The site on this Immunity 22 family protein posed a problem of mixed chemistry. Its largely helical surface set acidic side chains among aliphatic ones, so a binder had to cover nonpolar groups without stranding the neighboring charges away from water.

Target sequence: MIQCNSLTDLINLSIDKGDDLNCWIYTNISTWNNSPSSAKFFFIDEDEVYDMADDEVYETENGGYLPLTLRELDLYPWFESGTLVGVIENASITQAPGQNEVDRFIFAANYYREYDDFYDYPDTSA

Starting nanobody (VHH): QVQLVESGGGLVQAGGSLRLSCAASGSLSIYFMAGWYRQAPGKQRELVAAIFKRGRIHYADSVKGRFTLSRDNAKNTVYLQMNSLKPEDTAVYYCNVNRLVEYWGQGTQVTVSS

Predicted structure:
């Protein structure tokens, strides 16, 4: 399990290792929706959870299992690690809506979650 | 900080070719994205092509099939091969690299005469 405590940490980890982690990224969805700069992110390998002792895990509302130490965080699956690398690539184009790199990332991530597709940048010649 | 130096711009007849080069003062392998933007007089700067660390390449629709982006990490250089040039490709072309912070070259002029 890997924990990121900021958007910058999340982006840097995803750039460096996101394609190799092959896991789900978990976050508190309410925190992400209301204050994304305050969100924390957890890369959790399903095989690692499967191998944990029964008293080290808890059952989520959806019948999945997570480490017991994370129970109070109210975590839900947010992105697959490889998908988020694609979102970061989409956000790296300087013509994305937003004022800075982090704001562009938030927009691109929210767009992907709503439409299940990457934002298509308009032709700037118009 | 990295310095980016573009070269290869100039005047060319429509239908012709140019090859732009962008030499970086440091390793390109640390950047998530490297590529080219252009800005024509009276227009907003627009993306031409970008290459990502994992090797994926994105082209603007207006240049697909005519332009080819490549990277030589041993030389810390990004290339833009521009074929079948049109007067609408006339612009200042800027090299760009990105990892949360953007670095830009000074630009090189490309002029395509009809």
């Amino acid at each position: 399990m890997i924990q990121c405590n900021s958007l910058t940490d999340l982006i840097n980890l995803s750039i460096d290792k996101g394609d190799d982690l092959n896991c789900w990224i978990y976050t508190n969805i309410s925190t992400w929706n209301n204050s994304p700069s305050s969100a924390k992110f957890f890369f959790i390998d399903e095989d690692e959870v499967y191998d944990m002792a029964d008293d080290e895990v808890y059952e989520t509302e959806n019948g999945g299992y997570l480490p017991l130490t994370l129970r109070e965080l109210d975590l839900y699956p947010w992105f697959e690690s490889g998908t988020l690398v694609g979102v970061i690539e989409n956000a790296s184009i300087t013509q994305a809506p937003g004022q800075n790199e982090v704001d562009r990332f938030i927009f691109a991530a929210n767009y992907y979650r709503e439409y299940d597709d990457f934002y298509d940048y308009p032709d700037t010649s118009a | 900080q990295v310095q980016l130096v573009e070269s290869g711009g100039g005047l060319v007849q429509a239908g012709g070719s140019l090859r732009l080069s962008c030499a970086a003062s440091g390793s390109l392998s640390i950047y998530f994205m490297a590529g080219w933007y252009r800005q024509a007089p009276g227009k907003q700067r627009e993306l031409v092509a970008a290459i990502f660390k994992r090797g994926r390449i994105h082209y603007a629709d207006s240049v697909k099939g005519r332009f080819t982006l490549s990277r030589d990490n041993a030389k810390n250089t990004v290339y833009l091969q521009m074929n079948s040039l049109k007067p609408e490709d006339t612009a200042v072309y800027y090299c760009n690299v990105n990892r949360l912070v953007e670095y830009w070259g000074q630009g090189t002029q490309v002029t395509v005469s009809s």

Residues are numbered sequentially along each chain, not by an antibody scheme. All structures and effects described here were computed, and none was measured. Each step placed replacements in the parent sequence, the best binder up to that point.

Predicted engagement of the target by the F32->R + R54->E variant waned sharply. No reliable pose emerged. In the parent, F32 of CDR1 had covered target I15, I88, E89 and S92, while R54 of CDR2 formed salt bridges with target D19 and E89. Putting charge on a nonpolar patch and an acid among acids could each have been costly.

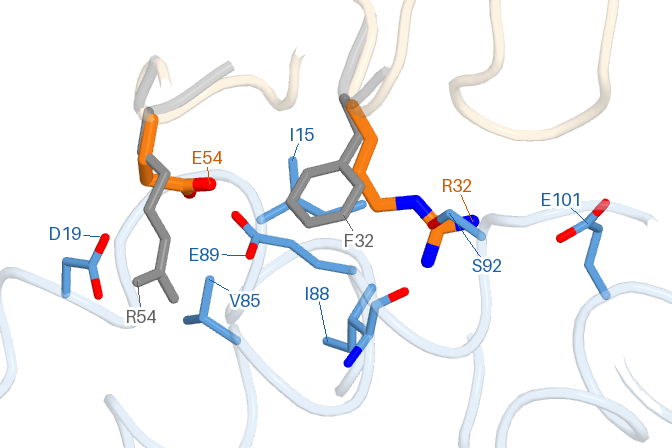
F32->R + R54->E overlaid on the parent's pose near target I15, D19, I88 and E89, with old side chains gray, new ones orange and target residues blue. Throughout, dashed lines are the polar contacts of just the one model drawn; the discussion ignores those that don't recur across predictions.

For A34->V + E102->D, the computed verdict was favorable, and the variant became the parent. Position 34 in CDR1 made no steady target contact before or after. In CDR3, the shorter D102 lost the salt bridge to target R104 and stayed near the like charge of target E101. These contacts did not explain the gain.

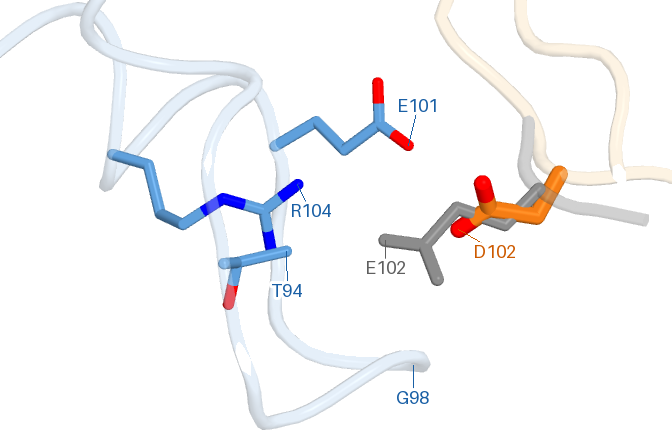
E102->D near target E101 and R104.

With F32->L + M33->S in place, predicted binding rose greatly, and both replacements were carried forward. L32 kept the packing on target I15, I88 and E89, S33 gave up methionine's contact with target S92, and binder K53 now lay against target I15. Less bulk in CDR1 may have allowed a closer fit, though neither replacement could be credited alone.

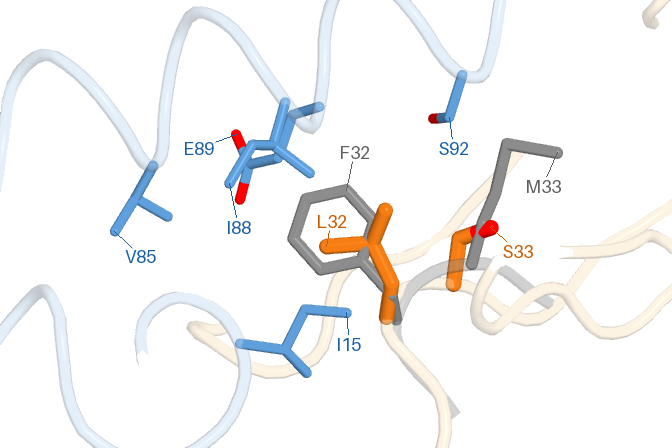
F32->L + M33->S beside target I15, I88, E89 and S92.

Modelled engagement by the L32->F + F52->Y + R54->Y + R99->H variant fell steeply, leaving no dependable pose. The parent's F52 had packed on target E89 and I93. Its R99, in CDR3, had hydrogen-bonded to target N12, packed on I15 and paired with D16. Removing the arginines at 54 and 99 plausibly left the target's acids without partners.

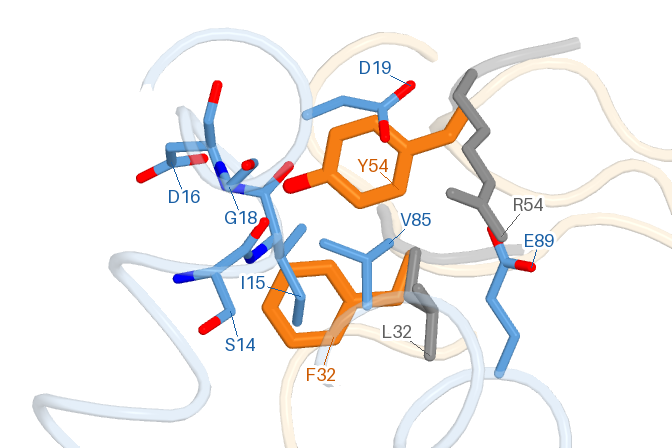
R54->Y and L32->F overlaid on the parent's pose near target I15, D16, D19 and E89.

The predicted verdict on L28->I + R56->T was neutral, so the parent stood. Neither residue at 28 contacted the target steadily. In CDR2, T56 only grazed target E89, where arginine had formed a salt bridge, and binder D61 came near the like charge of target D123. That bridge appeared dispensable, perhaps because R54 already paired with the same acid.

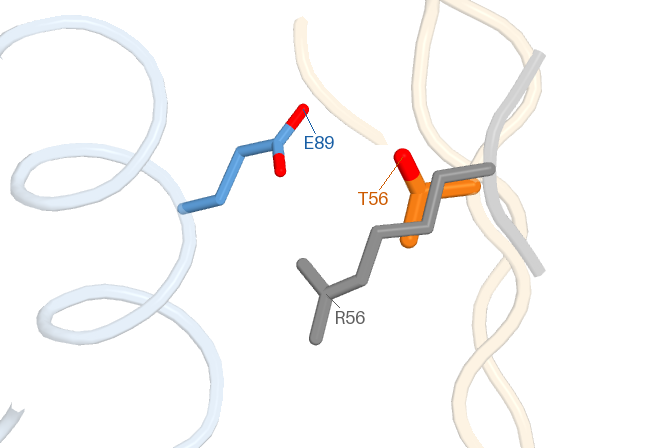
R56->T beside target E89.

With R54->S + N98->F, computed binding dropped far below the parent's. S54 hydrogen-bonded to target E89 but lost the salt bridges and the packing on target V85. In CDR3, F98 packed on target S92 and E101, which asparagine had hardly reached. The added packing may have been poor compensation for the lost ion pairs.

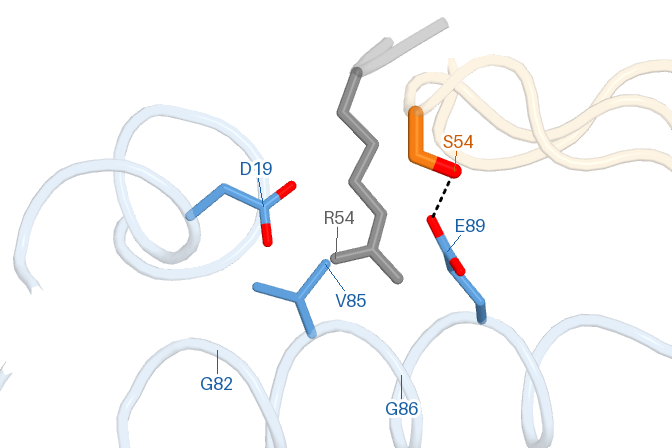
R54->S near target D19, V85 and E89.

Predicted engagement by the I30->D + R56->T variant persisted essentially unchanged, and the parent was kept. D30 in CDR1 lost isoleucine's faint touch on target I15, and T56 again traded a salt bridge for marginal contact with target E89. Neither original side chain seemed essential.

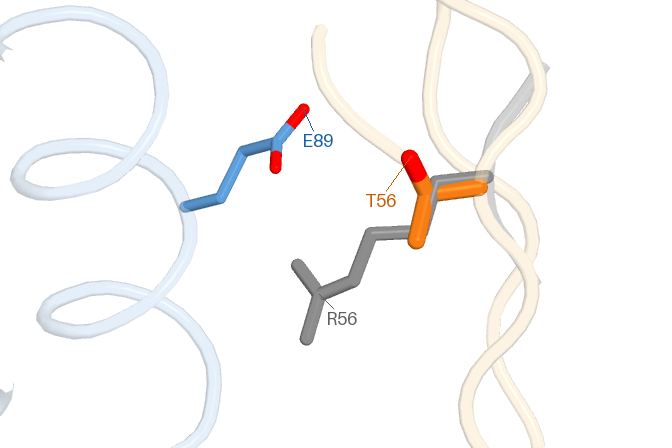
R56->T and target E89.

For I30->L + R54->E, the modelled verdict was strongly unfavorable. L30 made no steady contact, while E54 put a carboxylate beside target D19 and E89, turning attraction into repulsion. Since position 30 had just tolerated a more drastic change, the charge reversal was the likelier cause.

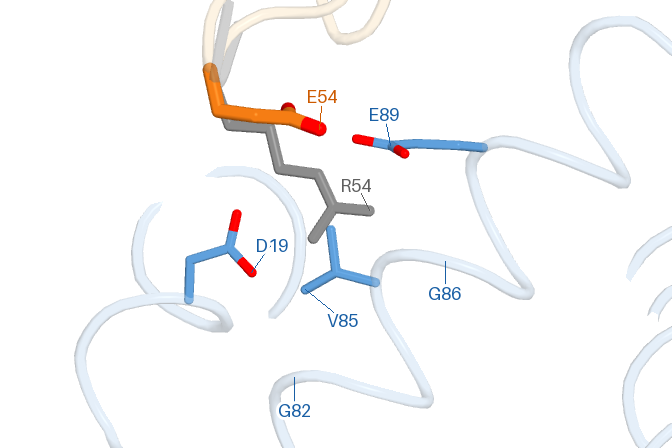
R54->E near target D19, V85 and E89.

With L32->Y + R54->G in place, predicted binding fell heavily and no credible pose was found. Tyrosine brought a larger, hydroxyl-bearing ring to where leucine had covered target I15 and I88. Glycine offered no side chain for target D19, V85 or E89. Either could have contributed.

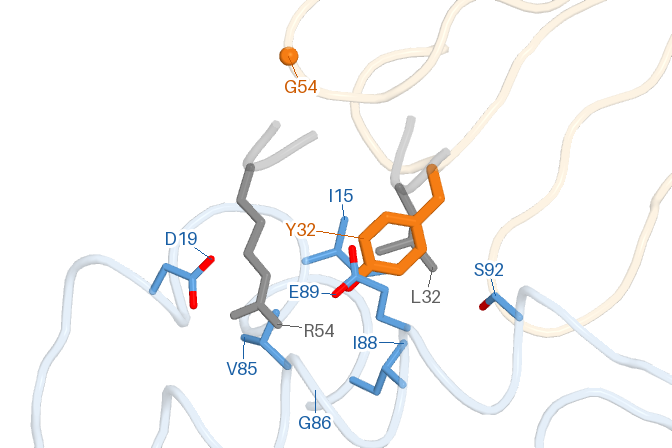
L32->Y + R54->G with target I15, D19, V85, I88 and E89.

Computed engagement by the F52->R + R99->V variant waned severely, again without a trustworthy pose. Arginine replaced the ring that had rested on target E89 and I93, and valine could not reproduce R99's polar bonds to target N12 and D16. A positive charge added at one position apparently could not make up for what was removed.

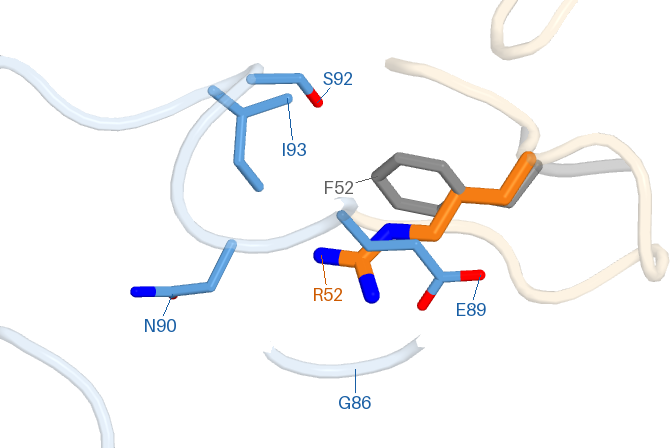
F52->R overlaid on the parent's pose near target E89, S92 and I93.

The predicted verdict on I30->D + R56->T + I57->T + V101->E was favorable, and this variant became the parent. T56 now hydrogen-bonded to target E89. D30 and T57 made no steady contact, and the binder's new E101, in CDR3, merely brushed the target's E101. The replacements at 30 and 56 had been neutral together, which implicated those at 57 or 101, perhaps through loop conformation.

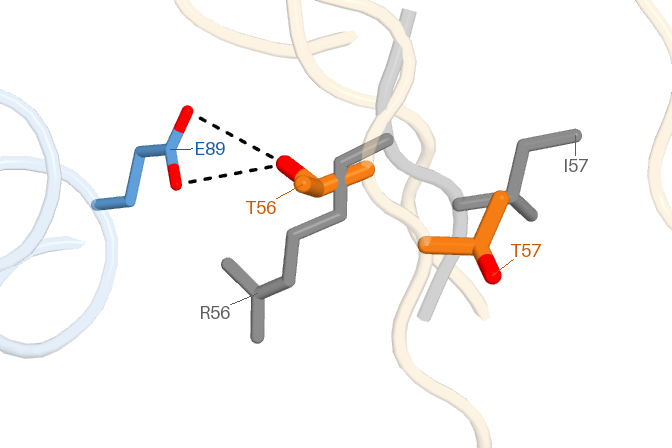
R56->T and I57->T near target E89.

With K53->L + L100->N, modelled binding fell markedly. In CDR2, position 53 left target I15 for E89. In CDR3, N100 exchanged leucine's packing on target I11 for a backbone hydrogen bond with target E101. Binder L32, S33 and N98 gained contact with target S92, but L32 and T56 lost target E89, and R99 lost its bond to the backbone of target N12. The binder seemed to have shifted at the expense of useful packing.

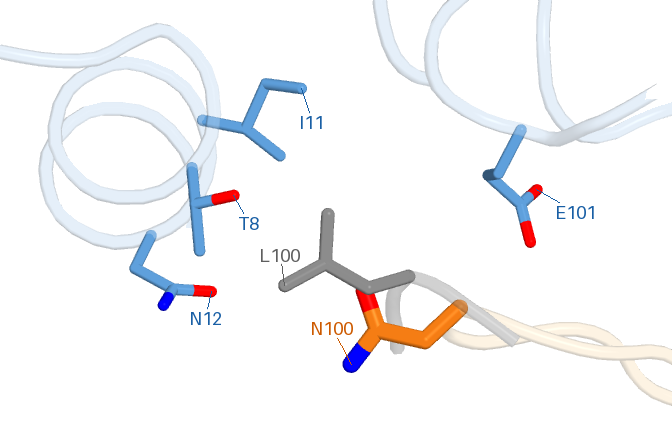
L100->N near target T8, I11, N12 and E101.

Predicted engagement by the R54->H + E101->K variant waned, plainly but not drastically. H54 packed on target D19 and hydrogen-bonded to the backbone of target I15, but the salt bridges were gone, as was T56's bond to target E89. K101 remained peripheral. Histidine, shorter and mostly uncharged, appeared to be only a partial substitute for arginine.

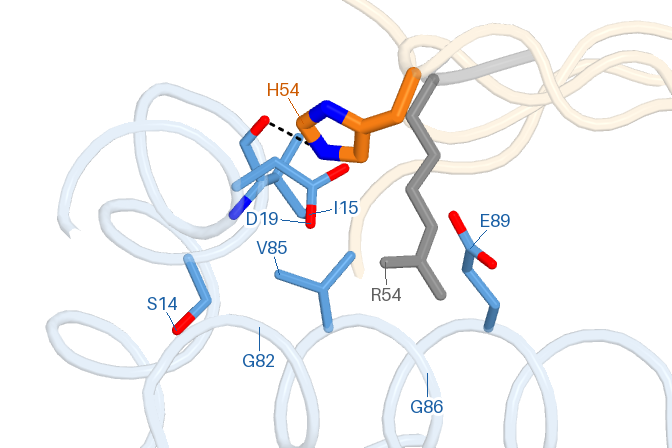
R54->H near target I15, D19, V85 and E89.

For K53->Y + E101->R, the computed verdict was decidedly unfavorable. Y53 packed on target V85 and E89 instead of I15, and R101 made a backbone hydrogen bond with target E101. Binder L32 and S33 gained target S92, while L32 and T56 lost target E89 and R54's salt bridge to it gave way to a backbone hydrogen bond. Like leucine before it, tyrosine may have disturbed the arrangement around that acid.

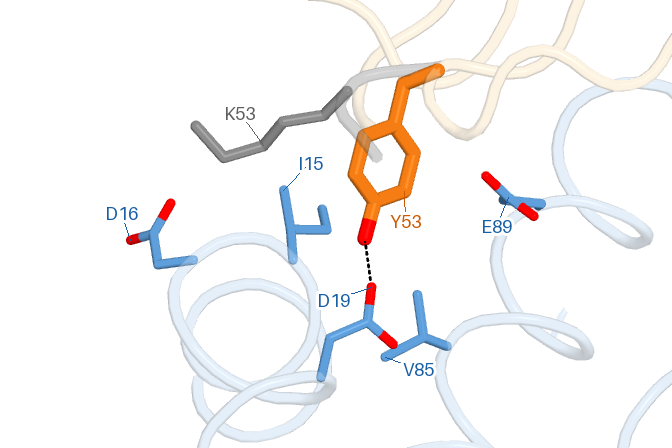
K53->Y among target I15, D16, D19, V85 and E89.

With F52->H + N98->Y + R99->V + L100->E in place, predicted binding collapsed and no pose was well defined. The replaced residues had supplied packing on target I93 and I11, a hydrogen bond to target E101, and the links to target N12, I15 and D16. Too much changed to single out a cause.

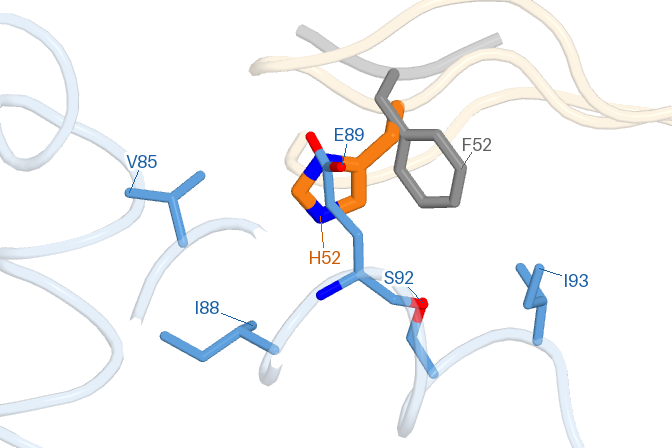
F52->H overlaid on the parent's pose near target E89, S92 and I93.

Modelled engagement by the R54->Q + R99->S variant declined sharply, with no convincing pose. Both new side chains could form hydrogen bonds, but neither carried a charge to pair with target D16, D19 or E89. Polarity alone seemed insufficient.

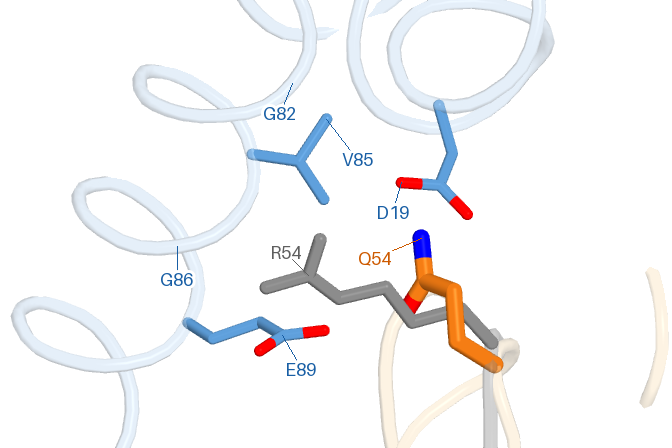
R54->Q overlaid on the parent's pose near target D19, V85 and E89.

The best design overall carried I30->D + F32->L + M33->S + A34->V + R56->T + I57->T + V101->E + E102->D. It was predicted to bind far better than the start, with a confidently modelled interface.

Final sequence: QVQLVESGGGLVQAGGSLRLSCAASGSLSDYLSVGWYRQAPGKQRELVAAIFKRGTTHYADSVKGRFTLSRDNAKNTVYLQMNSLKPEDTAVYYCNVNRLEDYWGQGTQVTVSS

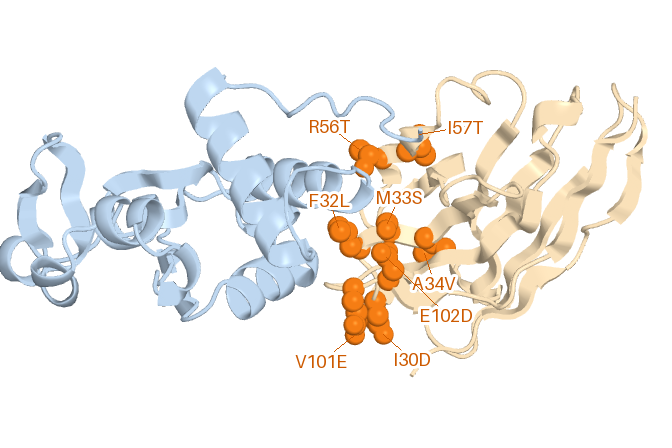
The final complex, with the target pale blue, the binder pale orange and side chains that differ from the start as orange spheres.

The predictions favored arginine at binder positions 54 and 99, where a long side chain could both pack and deliver charge: R54 to target V85, D19 and E89, and R99 to target I15, N12 and D16. Every variant lacking either fared worse, although neither was replaced alone. Around them, the predictions favored nonpolar cover, with L32 on target I15 and I88, F52 on I93 and L100 on I11, supported by framework L47 and CDR2 H58 on target I93. Lysine at 53 rested on target I15, a small serine at 33 accompanied the largest gain, and neutral polar residues sufficed at 56 and 98.

The changes to avoid, on this computed evidence, were an acid or an uncharged residue at 54, loss of the arginine at 99, leucine or tyrosine at 53, and more polar residues at 32, 52 or 100, with the caution that each was seen only alongside other replacements.